Client: My target is a type II toxin-antitoxin system RelE/ParE family toxin from Streptosporangiales: MSDEEAGLWPVVPSEIVSDTLADPKASPEVFSAVAALTVEICENPWLVGSDHLGEDPDWREIIIPKGYGIAEYRINRADHNVILTRIVLF

The starting binder is an antibody Fv: VH: QVQLLESGGGLVQPGRSLRLSCAASGFTISSYDMHWVRQPPGKGLEWVSGSDSIEGYTVYADSVKGRFTISRDSAKNSLHLQMNSLRVEDTALYYCAKDLDDGDPLSYSKWAFDIWGQGTMVTVSS VL: AIRMTQSPSSLSASVGDRVTITCRASQSIFPLLNWYQQKPGKAPNLLIYAADELLSGVPSRFSGSGSGTDFTLTISSLQPEDFATYYCQQDRSRSPTFGGGTKVEIK

Structure prediction before any mutation:
């Protein structure tokens, strides 16, 4: 069963974010925190803890759990998914 | 060698428009977040506008929202700032600036400006 | 917008002195703070990003520290070429803001 069929918002990393997650310098703790964040976004992308990147409420940023960094994402209503667009690690 | 060169400044009356240009050489402008930062004579720095290289969104300081528009021209490798409804408070030296990060997956900064042009002066006066 | 308060607004010091400049954010910006040096008539130069990461080519007498809301730039032994105005800038948000600047004058 797809995430869309279950009423979820599939989270798709951009090419840059995919490279970040695959880089062996990204610790297992960072990877785990990002994975936990993607589960939360997948269930409801308009998270209370997130801020707008600009005036469009579908372009958001949020602190990665445990304070590892900032994730930026765009809610794509047309395709019913979320694009992770950037990760900035502290 | 990496350079940014601004142009298009001048003396204009309040309510008029100007369009600034920033020519980039030594790097591909589409690969980097790009910015306009201004400095009124004898005063500090003020960020004006930024353009995201990945998703293409644009952001503006509250003082210029609705009046200024940032844009890119990939074919000319240039950044632009359309400034409408100019006010005396917009008088400043306008810098073009490049973000340090080229989308590196291990980036440790968001918007840190490592390359600046020399600036182009905009004077808004009656 | 996140407000950045920089202090002092100016200072005078002798060559060889240790100089400290502070920057305070109106809310936590984590380590997302950058430092710039600007000499009269020139564009700013990035010195430090992410609070404490020295840009390549910047002399090791410059250092940054801090996290959260309180940050410092330190020049361990002031040199004549360090006469300049220094700015902090937060990039916690996609609406970055600069501090008001600190003018460093050599006695």
């Amino acid at each position: 069963m797809s995430d869309e069929e279950a009423g979820l918002w599939p989270v798709v990393p951009s090419e840059i974010v995919s490279d970040t997650l695959a880089d062996p310098k990204a610790s297992p703790e960072v990877f785990s925190a990002v994975a936990a964040l993607t589960v939360e976004i997948c269930e409801n992308p308009w998270l209370v803890g997130s801020d707008h990147l600009g005036e469009d409420p579908d372009w958001r940023e949020i602190i990665i759990p445990k304070g590892y960094g900032i994730a930026e994402y765009r809610i794509n209503r047309a395709d019913h998914n979320v694009i992770l667009t950037r990760i900035v690690l502290f | 060698q990496v350079q940014l060169l601004e142009s298009g400044g001048g003396l204009v009356q309040p309510g008029r428009s100007l369009r600034l240009s920033c020519a980039a050489s030594g790097f591909t402008i589409s690969s980097y977040d790009m910015h306009w930062v201004r400095q009124p004579p004898g005063k500090g720095l003020e960020w004006v506008s930024g353009s995201d290289s990945i998703e293409g969104y644009t952001v503006y300081a509250d003082s210029v929202k609705g009046r200024f528009t940032i844009s890119r021209d990939s074919a000319k490798n240039s950044l632009h700032l359309q400034m409408n409804s100019l006010r005396v408070e917009d008088t400043a030296l306008y810098y073009c600036a490049k973000d340090l990060d080229d989308g590196d997956p291990l980036s440790y900064s968001k918007w840190a400006f490592d390359i600046w042009g020399q600036g182009t002066m905009v004077t808004v006066s009656s | 917008a996140i407000r950045m308060t920089q202090s002092p607004s100016s200072l005078s010091a002798s060559v060889g002195d240790r100089v400290t400049i502070t920057c305070r954010a109106s809310q936590s910006i984590f380590p997302l703070l950058n430092w710039y040096q600007q000499k009269p008539g020139k564009a700013p130069n990035l010195l430090i990003y992410a609070a404490d990461e020295l840009l390549s080519g910047v002399p090791s007498r410059f250092s940054g520290s801090g996290s959260g809301t309180d940050f410092t730039l330190t020049i361990s032994s002031l040199q004549p070429e360090d006469f300049a105005t220094y700015y902090c800038q937060q990039d916690r948000s996609r609406s970055p803001t600069f501090g008001g600047g600190t003018k460093v004058e050599i006695k």

How does it sit?

Consultant: The structures and binding outcomes here are all computed, not measured. HC and LC mark the binder's heavy and light chains, and unprefixed residues are the target's. Numbering is sequential along each chain.

HC D33 and HC D52 form salt bridges with R86, and HC E55 with R74. The acidic strand residues E61 and E72 both pair with HC K110, while LC R92 also reaches E61 and LC R94 reaches E72. HC Y57 lies against L53 and W59, CDR-H3 runs along L89, and LC F30, LC P31 and LC L32 gather around F90.

Client: What is your verdict on HC D52→N/HC I54→D/LC F30→Y: a help, a hindrance or neither?

Consultant: A large predicted hindrance. The variant has no reliable pose, so its contacts can't be read. Removing a charge that pairs with R86, or placing an acid by the hydrophobic I16, may be responsible.

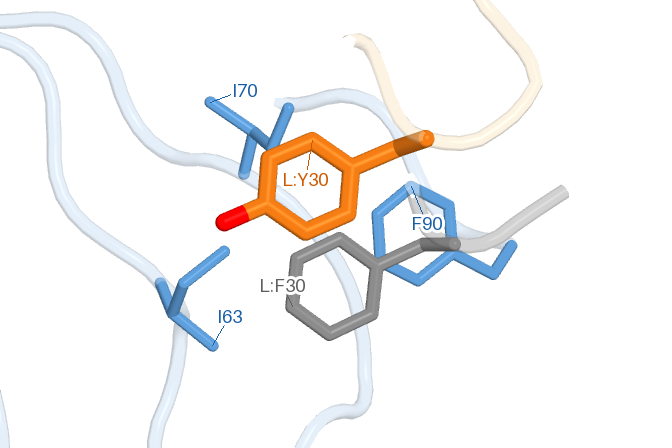
LC F30→Y beside I63, I70 and F90, with the old side chain gray, the new one orange and target residues blue. Each close-up shows one of several predicted models, with close polar atoms joined by dashes; the discussion ignores those that don't recur across predictions.

Client: Would HC Y108→Q/HC S109→T/LC F30→Y bind any differently from the starting design?

Consultant: Yes, more strongly in the prediction, so it becomes the reference, the best design so far, on which variants are built. LC Y30 keeps I63 and F90 and adds I70, while LC S93 gains a hydrogen bond to E61. HC Q108 only grazes L89, where tyrosine rested, and HC T109 stays marginal at V88. No single substitution can take the credit.

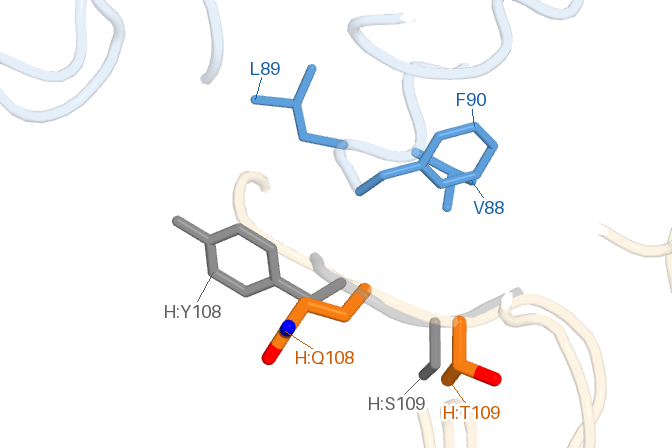
HC Y108→Q/HC S109→T near V88, L89 and F90.

Client: Does HC G103→F/HC P105→N/LC R94→V gain or lose affinity relative to the reference?

Consultant: It loses predicted affinity. HC F103 finds I16, but HC N105 gives up proline's contacts with D19 and T20. LC V94 keeps only L53, losing W59, R86 and the E72 salt bridge. These losses probably outweigh the gain.

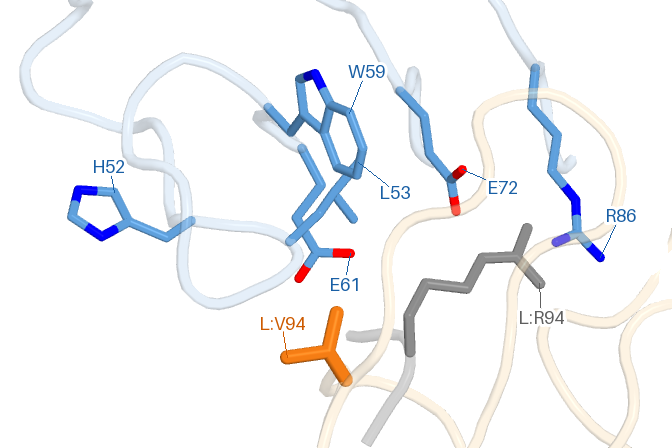
LC R94→V near L53, W59, E72 and R86.

Client: Is binding impaired by HC Y57→R/LC R92→L/LC R94→Y?

Consultant: Yes, severely, as modelled. The light chain loses salt bridges to D51, E61 and E72, and HC R57 puts a positive charge beside R74, where tyrosine made contact. Both changes plausibly spoil the charge match.

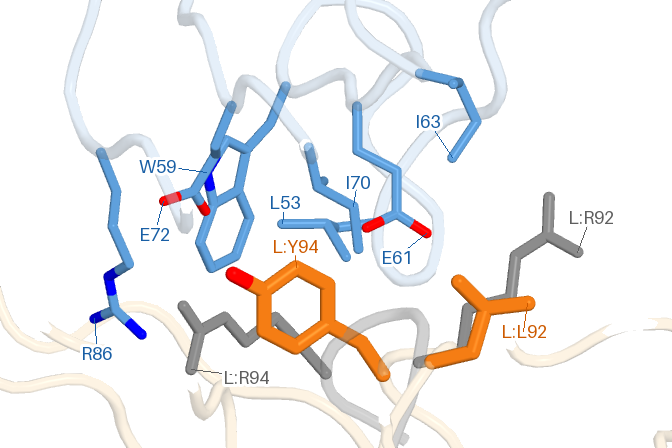
LC R92→L/LC R94→Y near L53, E61, I70 and E72.

Client: Does HC S53→Y make the binder stickier?

Consultant: Yes, it is predicted to be stickier, and becomes the reference. Tyrosine, like serine, only brushes R86. Elsewhere, HC Y57 gains a hydrogen bond to D56 and HC I54 leaves I16, so the contacts offer no clear explanation.

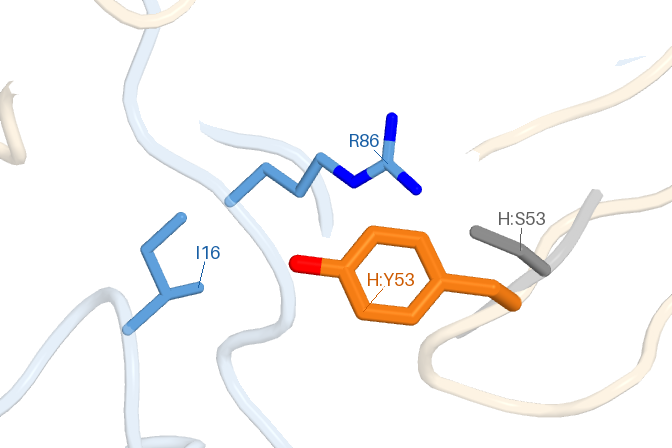
HC S53→Y near I16 and R86.

Client: Is HC Y57→F/HC D104→Y/HC L106→I a help, a hindrance or neither?

Consultant: A predicted help, and all three substitutions enter the reference. HC D104 had no stable contact, whereas tyrosine lies against D19 and hydrogen-bonds to it; a neutral donor probably suits this acidic helix residue better. HC I106 trades D23 for L89, and HC S107 gains a backbone hydrogen bond with L89. HC F57 keeps W59 but releases D56 and R74. Their separate contributions are unknown.

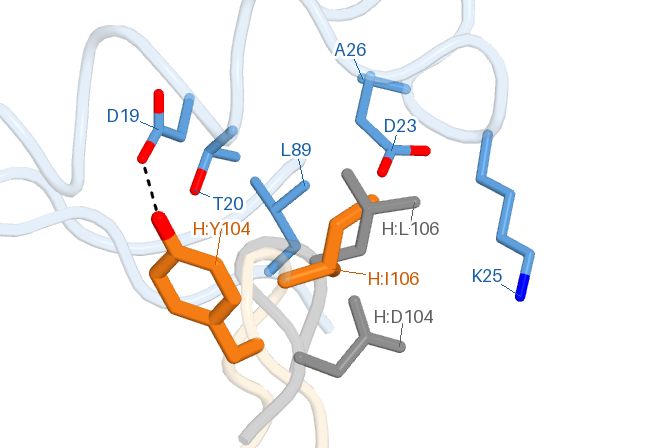
HC D104→Y/HC L106→I near D19, K25, A26 and L89.

Client: Would HC Y104→F/LC Y30→D/LC R92→K bind any differently?

Consultant: Yes, far more weakly by prediction. Without its hydroxyl, HC F104 loses the D19 hydrogen bond. LC D30 largely abandons I63 and F90, a hydrophobic patch unlikely to welcome a charge. LC K92 keeps I70 but no longer pairs with E61.

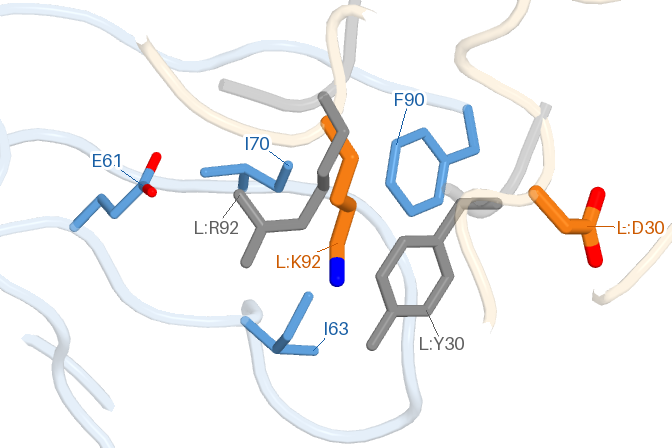
LC Y30→D/LC R92→K near E61, I63, I70 and F90.

Client: Does LC R92→I gain or lose affinity?

Consultant: Neither, as computed, so the reference stays. The E61 salt bridge goes and contact with I70 fades, but LC S93 gains a hydrogen bond to E61, which may compensate. A visible salt bridge need not be essential.

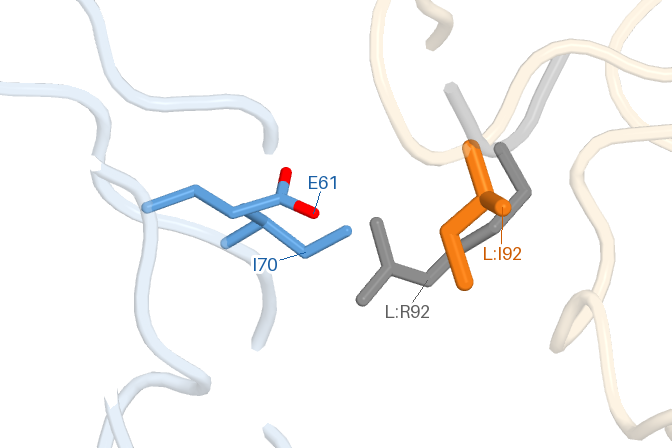
LC R92→I near E61 and I70.

Client: Is binding impaired by HC E55→F/LC Y30→M/LC P31→Y?

Consultant: Yes, predicted binding drops sharply. HC F55 keeps W59 and T85 and adds I83, but forfeits the R74 salt bridge. Both new LC residues still meet F90. The lost charge pair is a likely cause, though it isn't isolated.

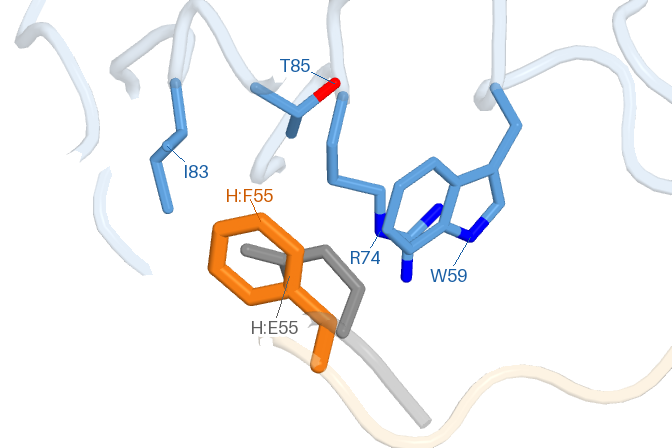
HC E55→F near W59, R74, I83 and T85.

Client: Does HC D52→S/HC F57→L/LC R94→V make it stickier?

Consultant: No, much less sticky in the model. HC S52 loses the salt bridge to R86, and LC V94 the one to E72. HC L57 keeps W59 and, like LC V94, touches L53, but this hydrophobic contact apparently cannot replace two charge pairs.

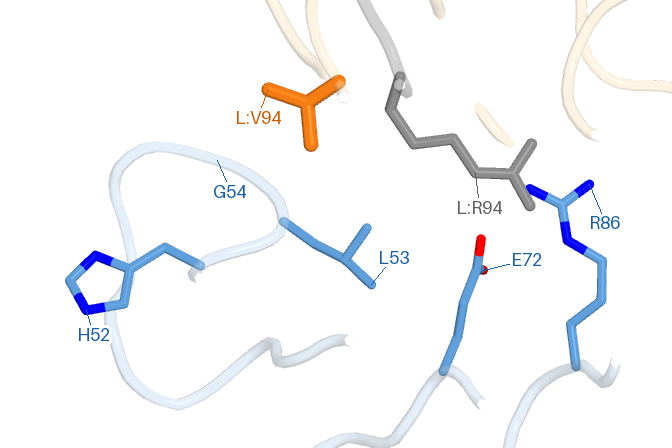
LC R94→V near L53, E72 and R86.

Client: What is your verdict on HC E55→Y/HC Y104→N/HC K110→V?

Consultant: A major predicted hindrance, with no dependable pose to inspect. The substitutions remove the charges that pair with R74, E61 and E72, plus the ring against D19, which may leave too few anchors.

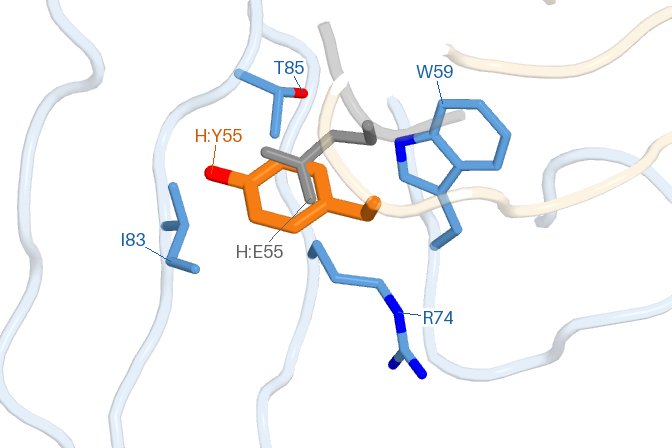
HC E55→Y near W59, R74, I83 and T85.

Client: Would HC F57→R/HC I106→D/LC R94→Y bind any differently?

Consultant: Yes, it is expected to bind far more weakly. HC R57 pairs with D56 but sits near the like-charged R74. HC D106 loses K25, A26 and L89, and its neighbours loosen from D19 and T20, suggesting the loop relies on a hydrophobic residue there. LC Y94 swaps the E72 salt bridge for a hydrogen bond.

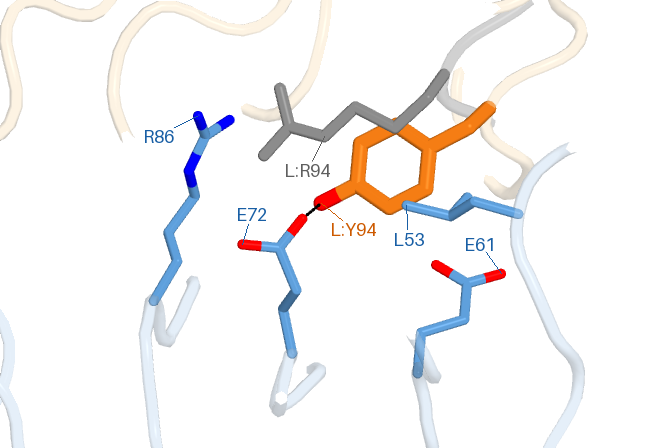
LC R94→Y near L53, E61, E72 and R86.

Client: Does HC S107→I/HC K110→R/LC R94→Y gain or lose affinity?

Consultant: Neither is predicted, and the reference stands. HC I107 keeps the L89 hydrogen bond, which uses only backbone atoms, and HC R110 keeps both of lysine's salt bridges. LC Y94 hydrogen-bonds to E72 and R86 and rests on L53 and W59, perhaps offsetting its lost salt bridge and that of HC D33.

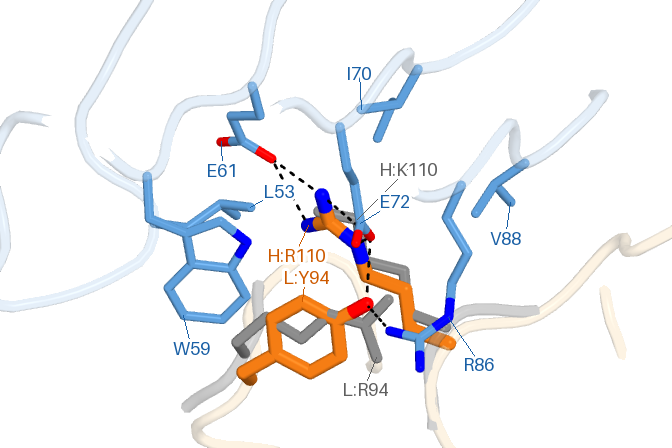
HC K110→R/LC R94→Y near W59, E61, E72 and R86.

Client: Is binding impaired by HC I54→D/HC K110→R/LC R92→L?

Consultant: Yes, greatly, in the prediction. HC D54 leaves R86 and hydrogen-bonds to S14 and the backbone of E15 and I16, close to E15's negative charge. The pose shifts, breaking salt bridges to R74 and R86, and neither HC R110 nor LC L92 pairs with E61. I suspect the aspartate, since other variants tolerate HC R110 or a hydrophobic residue at LC 92.

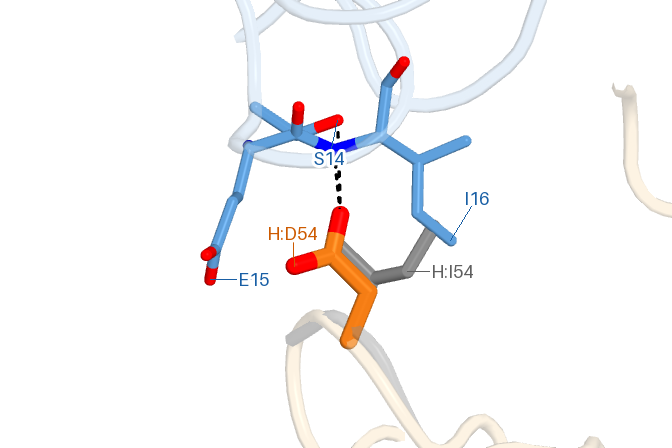
HC I54→D near S14, E15 and I16, with the old binder laid onto the new pose.

Client: Does HC P105→V/HC S107→N/HC K110→E make it stickier?

Consultant: No, far less sticky, as computed. HC E110 faces E61 and E72 with their own charge, probably turning attraction into repulsion. HC V105 also loses T20 and D23, while HC N107 preserves the backbone bond to L89.

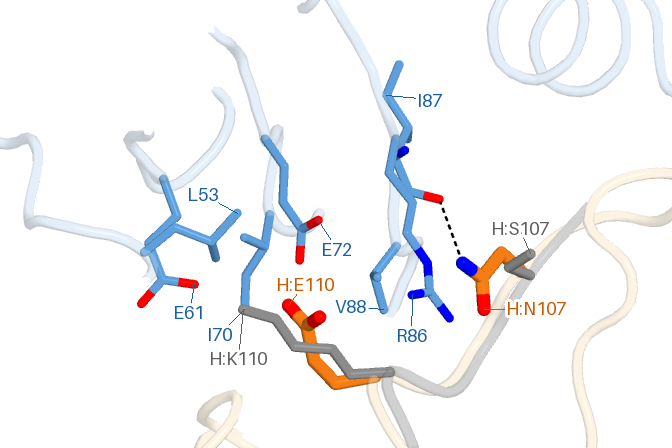
HC S107→N/HC K110→E near E61, E72 and V88.

Client: Is HC I54→V/HC Y104→R/LC L32→G a help, a hindrance or neither?

Consultant: A large hindrance in the model. HC V54 keeps I16 and R86, and HC R104 gains salt bridges to E15 and D19. However, LC G32 has no side chain to meet F90, and LC Y30 comes off I63 and F90. Losing that hydrophobic cluster probably dominates.

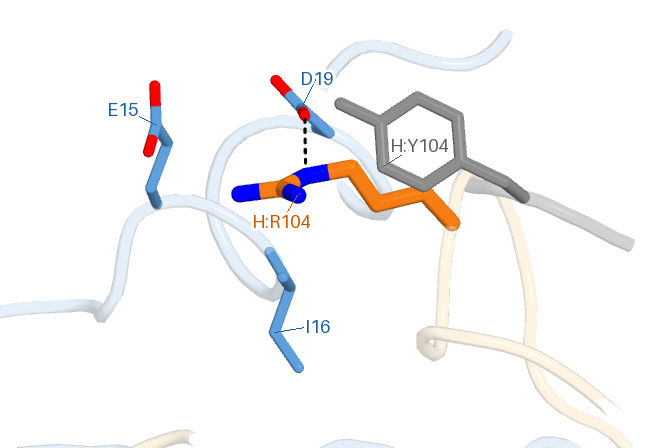
HC Y104→R near E15, I16 and D19.

Client: Would HC K110→W bind any differently?

Consultant: Yes, far more weakly by prediction. Tryptophan loses I70 and the salt bridges to E61 and E72, and finds no lasting contact. This substitution stands alone, so it shows that the position matters, probably because a bulky neutral ring cannot satisfy two acids.

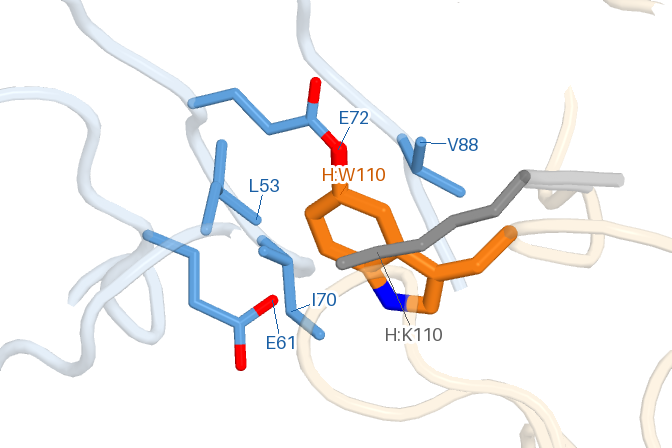
HC K110→W near E61, I70 and E72.

Client: Which design is best overall?

Consultant: The one carrying HC S53→Y/HC Y57→F/HC D104→Y/HC L106→I/HC Y108→Q/HC S109→T/LC F30→Y. It has a confidently modelled interface and is predicted to bind far better than the start: VH: QVQLLESGGGLVQPGRSLRLSCAASGFTISSYDMHWVRQPPGKGLEWVSGSDYIEGFTVYADSVKGRFTISRDSAKNSLHLQMNSLRVEDTALYYCAKDLDDGYPISQTKWAFDIWGQGTMVTVSS VL: AIRMTQSPSSLSASVGDRVTITCRASQSIYPLLNWYQQKPGKAPNLLIYAADELLSGVPSRFSGSGSGTDFTLTISSLQPEDFATYYCQQDRSRSPTFGGGTKVEIK

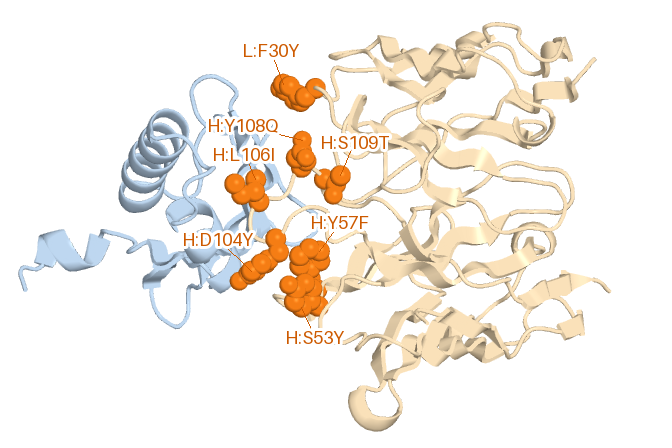
The final complex, with the target pale blue, the binder pale orange and side chains that differ from the start as orange spheres.

Client: What does this target want from a binder?

Consultant: The predictions favor matched charges across its strands. The clearest case is a positive residue at HC 110 for E61 and E72. Combined substitutions also support acids at HC 52 for R86 and HC 55 for R74, and arginine, or in some settings tyrosine, at LC 94 for E72.

Around these, they favor hydrophobic contact: HC I54 on I16, HC F57 on W59, HC I106 on A26 and L89, and LC Y30 and LC L32 on F90. HC Y104 and HC P105 engage the helix at D19 and T20, and HC Y53 helps for unclear reasons. LC 92 and HC 107 both tolerate isoleucine.

They argue against tryptophan or an acid at HC 110. Less directly, they disfavor acids at HC 54, HC 106 or LC 30, arginine at HC 57, valine at LC 94 and glycine at LC 32.